The target is a thioredoxin family protein from a Saprospiraceae bacterium.

Target sequence: MKYFLQSLMLFSLLITSCNKDSNADLAANSSLKNINSLSEYNTNIADGVSMLFFHATWCPKCAAQRPAIEGLLGDSSLGEVFFGQVDYEKVTDVVQTAKVQGFPTIVFYKNGTEAARFSGQGHSKEKIKDQLLDLME

Starting nanobody, numbered sequentially along the chain: QVQLVESGGGLVQPGGSLRLSCVASGFTLNVIIMNWFRQAPGKEREFVAGVHFYSGITYYADSVKGRFTVSRDDAKNTVYLQMNSLKPEDTGVYYCKRRSSGPGGSLWGQGTQVTVSS

Folding the sequences together gives this model.
């Protein structure tokens, strides 16, 4: 009885840890625009400043990077910016066209031309915002 | 043919209100970014407010927060800018802009004059 209750407490902690929001759940509830084709990709990056978040649904590093990106949505200085996401494994023609070689990757565009990219996790909300503001000048 | 037409501008006293309309024709609003800009004489055009239709998120310049509200009427294919507590510094020509998100690229309206003066 006692060891079973202790095992249940450990399983509860693991279950709580395993119930942490996955990148798949975060992506499904995101306000980032899903880019599902080359036509959408080309159209949405063509004018002004755009940011595309390339991610894979199973990716823990993508889940770690996402809050910094989501925290920019609704920022008063960024109302002209297009915010999209691309599933690296499903939208392979966009991935190949953008020459993205891994995930997470953030690619920044100005008037259809790539202006910068940040590879990997750990890019702060402020760093991403500063890059966007610089391109908006 | 795609176009945006602004209306609802005019002369108003400080503290007054106006509602601007931006009527879209030749496209629907549901998948794009629409922004309001304004331009005072001799100054550059500045961002005022916007809506990202794909997320529903609205944006406001710091100078208009709490006073201006963006809204939409899908049946009329129209975006509105409700401007309350108007100040002389709100004077200018107000433009709506569709950011490129489909055929036709970026699109500007012709503008509507707002004058806040006693």

All structures and effects described here come from computation, not from experiment.

Carrying H52Q, the nanobody is predicted to bind far worse than the starting design, our current lead. H52, in CDR2, hydrogen-bonds to the backbone of target G79. Glutamine could in principle do likewise, but the model finds no convincing way to dock this candidate, so polarity alone is apparently not enough here.

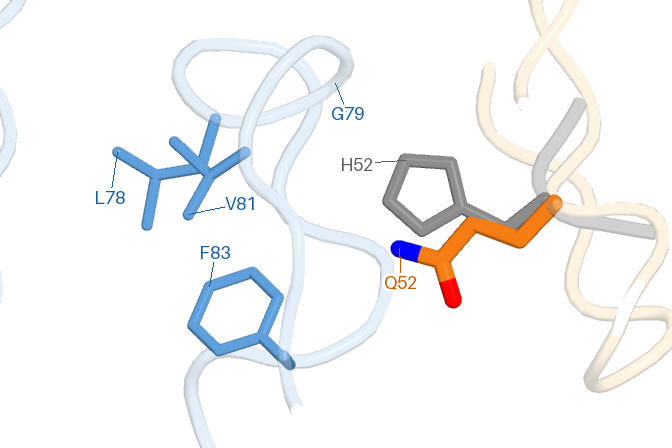
H52Q beside target L78, G79, V81 and F83, with the old side chain gray, the new one orange and the target blue. Here and below, any dashes link polar atoms that lie close in one sampled model; only those that persist from model to model count as bonds in the text.

Relative to the current lead, S55G with S101A seems to strongly disfavor complex formation in the model. S55 in CDR2 rests against target S31, while S101 in CDR3 only grazes target T43 and N44. No reliable binding mode emerges. Glycine may loosen CDR2, but the changes cannot be separated here.

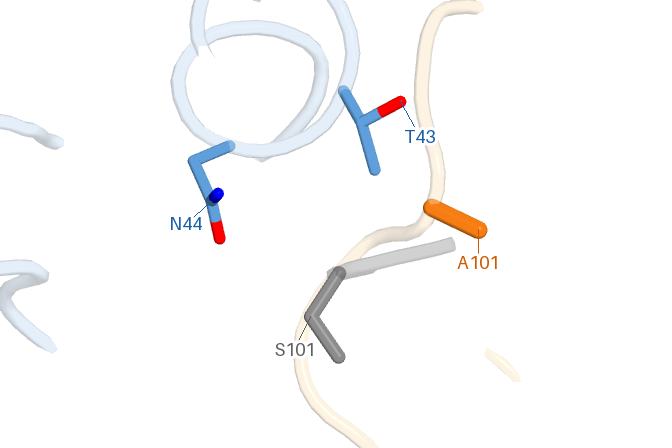
S101A, overlaid on the earlier pose, near target T43 and N44.

If G102F is tested, it should come out ahead, so it becomes the current lead. This CDR3 position goes from brushing target T43 to brushing A46 and D47, which hardly explains the gain. The benefit may be indirect: binder Y59 and Y60 pick up target S76, and K97 forms a salt bridge with target E80, although some packing is lost elsewhere.

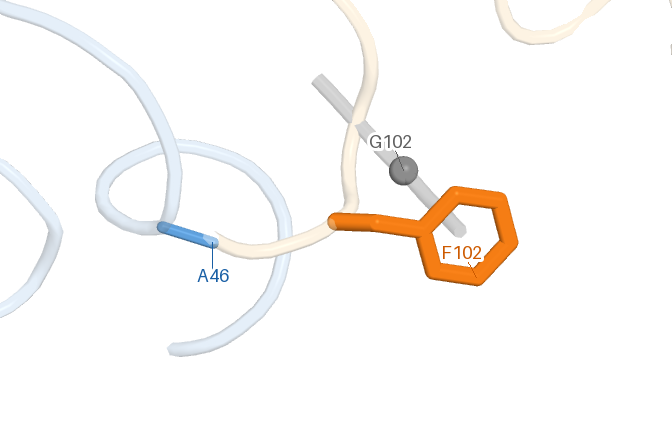
G102F near target A46, with the old binder overlaid on the new pose.

With P103L, the binder is expected to bind much more weakly than the current lead. The CDR3 proline sits against target A46, whereas leucine finds no lasting contact, and the new Y59 and Y60 contacts with target S76 disappear. Proline's rigid backbone probably helps shape this loop.

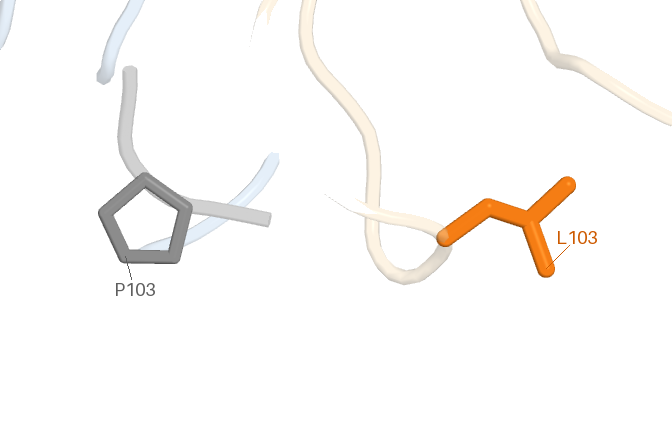
P103L, with the old binder overlaid on the new pose and no target residue close enough to show.

Against the current lead, I32V is predicted to make complex formation far less favorable. Binder I32, in CDR1, lies against target N44 and F82. Valine, one carbon shorter, keeps neither contact steadily, which suggests that reach matters here.

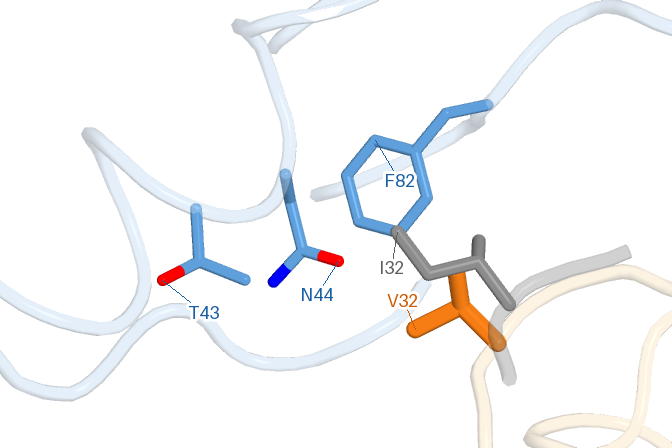
I32V near target T43, N44 and F82.

If H52R and S101A are tested together, they should finish ahead, and both pass into the current lead. Where histidine engaged target G79, arginine hydrogen-bonds to the backbone of L73, L78 and V81 and lies against L73 and F83. That suits its chemistry: a long aliphatic stem for greasy neighbors, and a guanidinium tip for backbone carbonyls. Binder N35 also gains hydrogen bonds to target G79 and E80. A101 touches target T43 more lightly than serine did, so arginine is the likelier contributor, though this pair alone cannot establish that.

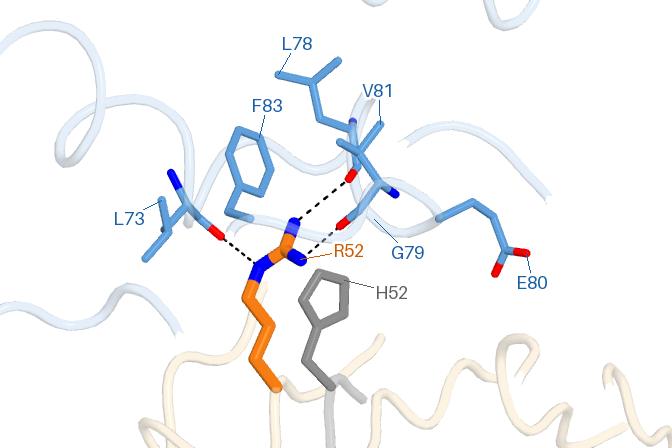
H52R among target L73, L78, G79, E80, V81 and F83.

Carrying R52V and S55G, the binder has far poorer predicted binding than the current lead and no credible docked arrangement. Valine cannot supply arginine's hydrogen bonds, and glycine removes the side chain that met target S31. Either loss could be responsible.

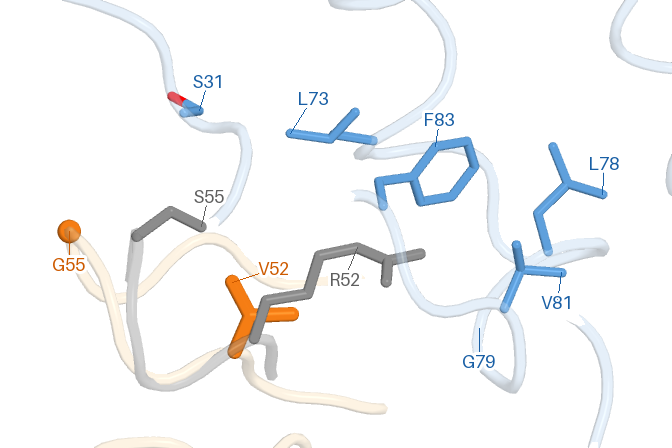
R52V and S55G, overlaid on the earlier pose, near target S31, L73, L78, V81 and F83.

Relative to the current lead, I32L with F102G seems to favor the modelled complex, and this candidate takes over. Binder I32 had slipped out of steady contact when R52 and A101 arrived; leucine, branching farther from the backbone, reaches target K33, N44 and F82. Meanwhile F102, which only skimmed target T43, reverts to a glycine whose backbone hydrogen-bonds to that of T43. Both plausibly help, and the phenylalanine is evidently dispensable in this setting.

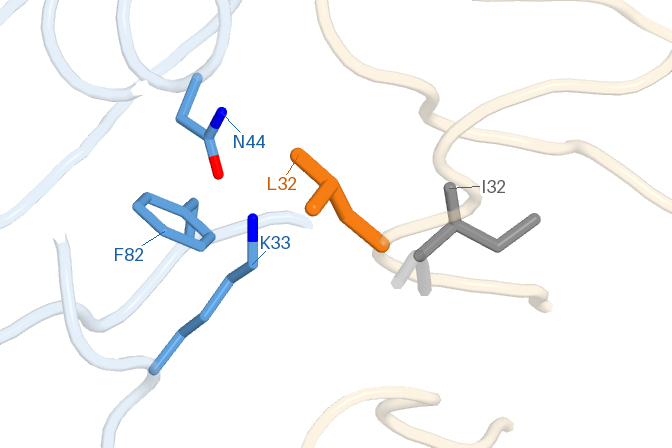
I32L against target K33, N44 and F82.

If L29G and F53Y are tested, they should come out about level with the current lead, which stays. Neither position, in CDR1 and CDR2 respectively, makes sustained contact with the target before or after, which probably explains the tolerance.

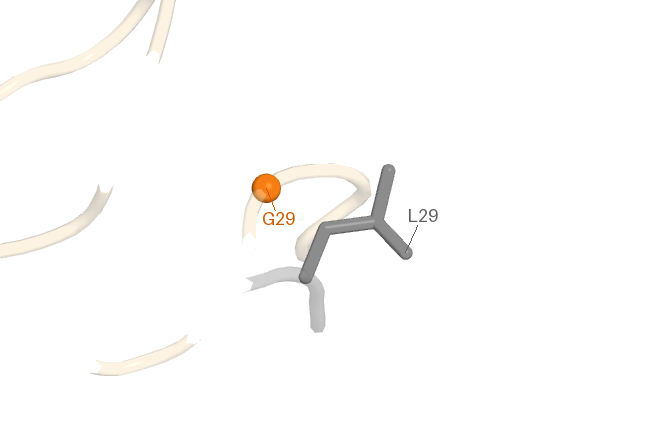
L29G, with no target residue close enough to show.

With S55Y and G105N, the binder is computed to bind far less well than the current lead. Tyrosine trades serine's contact with target S31 for packing on target L32 and L73 and hydrogen bonds to the backbone of K33 and F83. That looks attractive, but binder L32 loses target K33 and F82, and binder I33 loses E80. Position 105 in CDR3 merely grazes target D47 either way. The bulky ring may displace CDR1, or asparagine may strain a turn that needs glycine.

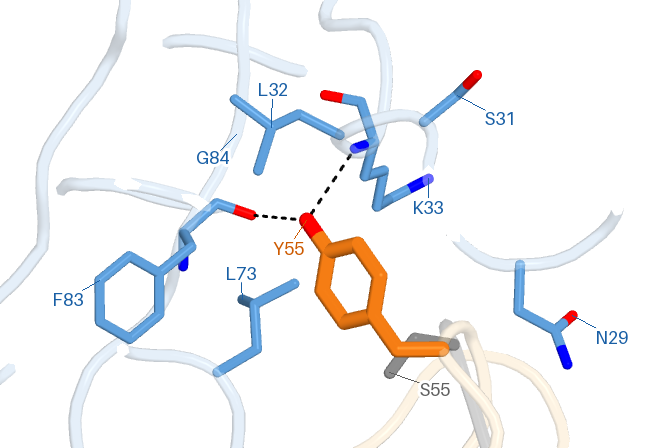
S55Y among target S31, L32, K33, L73 and F83.

Compared with the current lead, the reversion R52H sharply disfavors the predicted complex. Histidine returns to the backbone of target G79, giving up arginine's hydrogen bonds to L73, L78 and V81 and its packing on L73 and F83. Binder N35 also lets go of target G79. Because A101 stays in place, this candidate isolates the value of arginine.

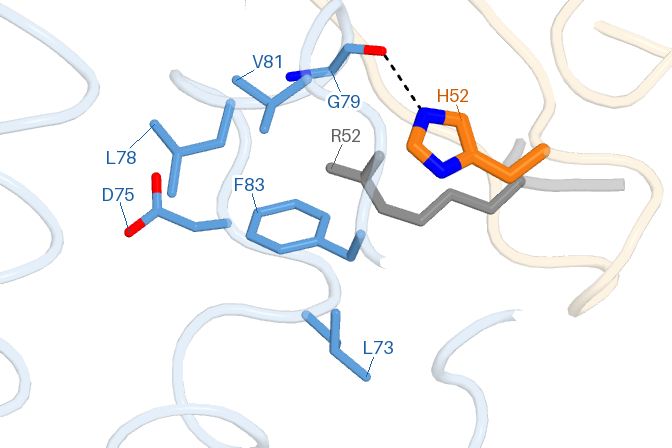
R52H near target L73, L78, G79, V81 and F83.

If Y59V and R99S are tested, they should fall far behind the current lead. Y59 in CDR2 covers target G74, S76 and G79 and hydrogen-bonds to the G79 backbone. R99 in CDR3 hydrogen-bonds to target S50 and the backbone of N44, D47, V49 and E80, while leaning on G48 and F82. The model cannot place this candidate with confidence. Presumably the short replacements cannot span these sites, but the blame cannot be divided.

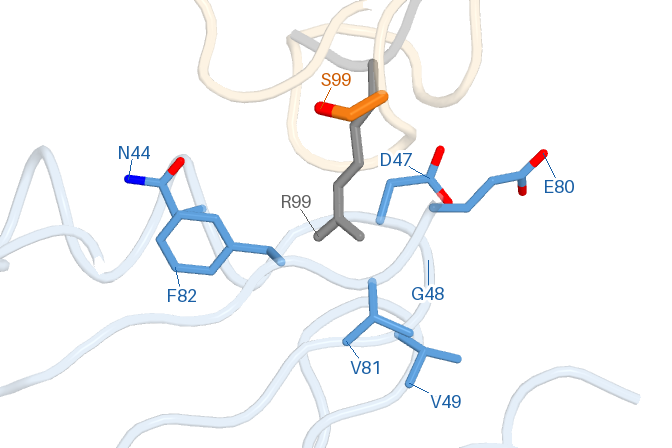
R99S near target N44, D47, G48, V49, E80 and F82.

Carrying L32W and K97N, the binder is again predicted to bind far worse than the current lead, with no dependable pose. Tryptophan may be too large for leucine's place against target K33, N44 and F82, and neutral asparagine cannot reproduce the salt bridge from binder K97 to target E80. Either could account for the drop.

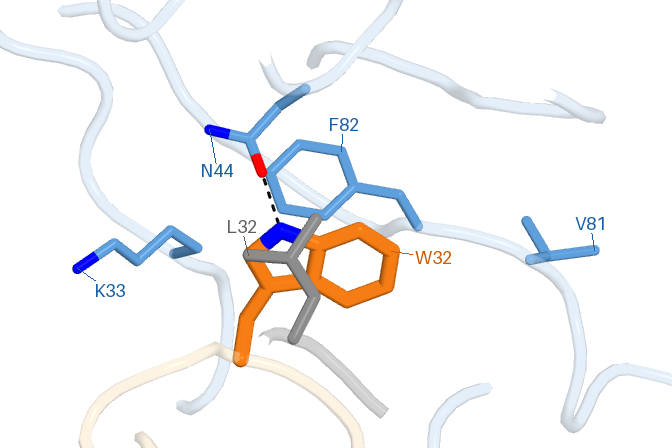
L32W near target K33, N44, V81 and F82.

Relative to the current lead, R52F with Y54M seems highly unfavorable to the modelled complex, which no longer settles into a trustworthy arrangement. Phenylalanine has no donors for the backbone groups arginine held. Methionine, also in CDR2, lacks both the tyrosine ring that lay on target L32, K33, F82 and F83 and the hydroxyl suited to bonding the F83 backbone.

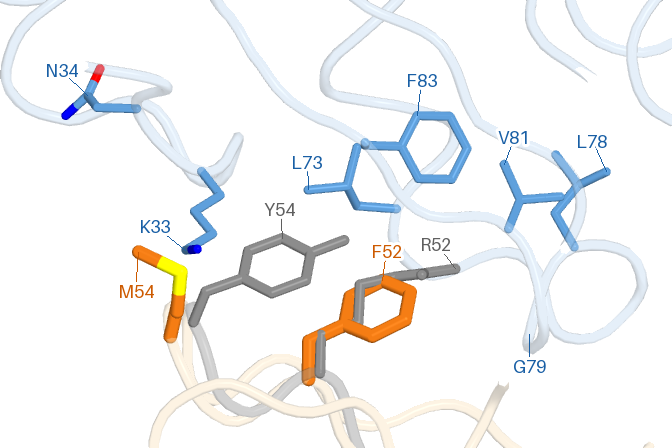
R52F and Y54M, overlaid on the earlier pose, near target K33, L73, L78, V81 and F83.

If Y54H is tested, it should come out roughly even with the current lead, which is kept. Histidine gives up target F82 and F83 but hydrogen-bonds to the backbone of target S30 and L32 and rests on S31 and K33. These new contacts seem to compensate, so position 54 need not be tyrosine.

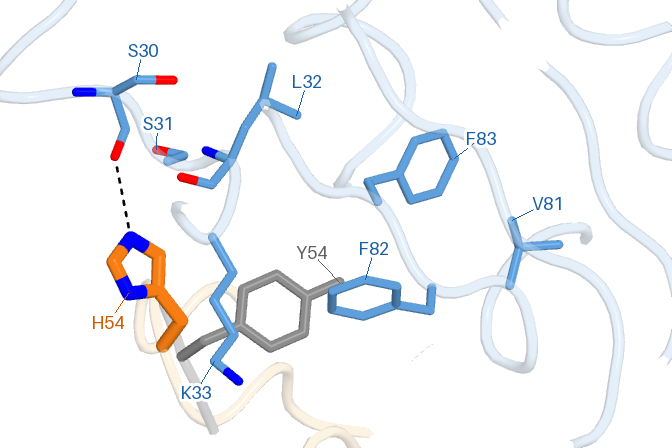
Y54H near target S30, S31, L32, K33, F82 and F83.

The best design overall carries I32L, H52R and S101A, with position 102 back at glycine. Its interface is modelled with confidence, and it is predicted to bind far better than the start.

Final sequence: QVQLVESGGGLVQPGGSLRLSCVASGFTLNVLIMNWFRQAPGKEREFVAGVRFYSGITYYADSVKGRFTVSRDDAKNTVYLQMNSLKPEDTGVYYCKRRSAGPGGSLWGQGTQVTVSS

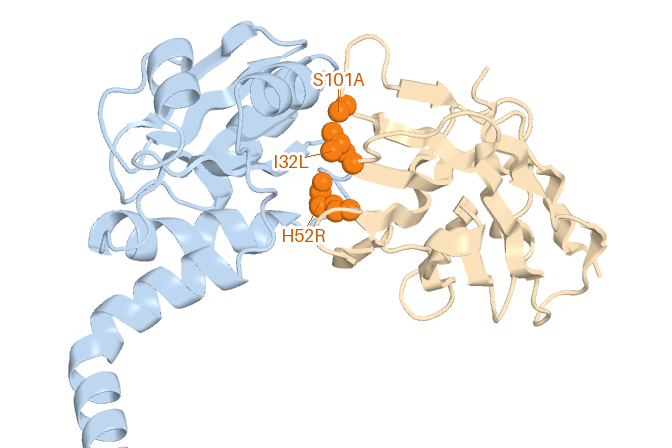
The final complex, with the target pale blue, the binder pale orange and the side chains that differ from the start as orange spheres.

The predictions favor a binder that feeds hydrogen bonds to this target's exposed backbone while packing on the hydrophobic side chains nearby. Arginine at binder 52 is the clearest case, engaging target L73, L78, V81 and F83. R99 appears to play a similar role around target N44 to S50 and E80, supported by K97 pairing with target E80 and Y59 covering the G74 to G79 loop, though these were only changed in pairs.

Around that core, the models prefer a medium-sized aliphatic residue, leucine, at binder 32 against target F82, a ring capable of hydrogen bonding at 54, and proline at 103 beside target A46. Serine at 55 is the safest choice, and small residues at 101 and 102 fit well against target T43. Binder positions 29 and 53 appear tolerant. The things to avoid are shorter or purely nonpolar residues at 52, valine at 32, leucine at 103, and probably added bulk at 32 or 55, where even new contacts may come at a neighbor's expense.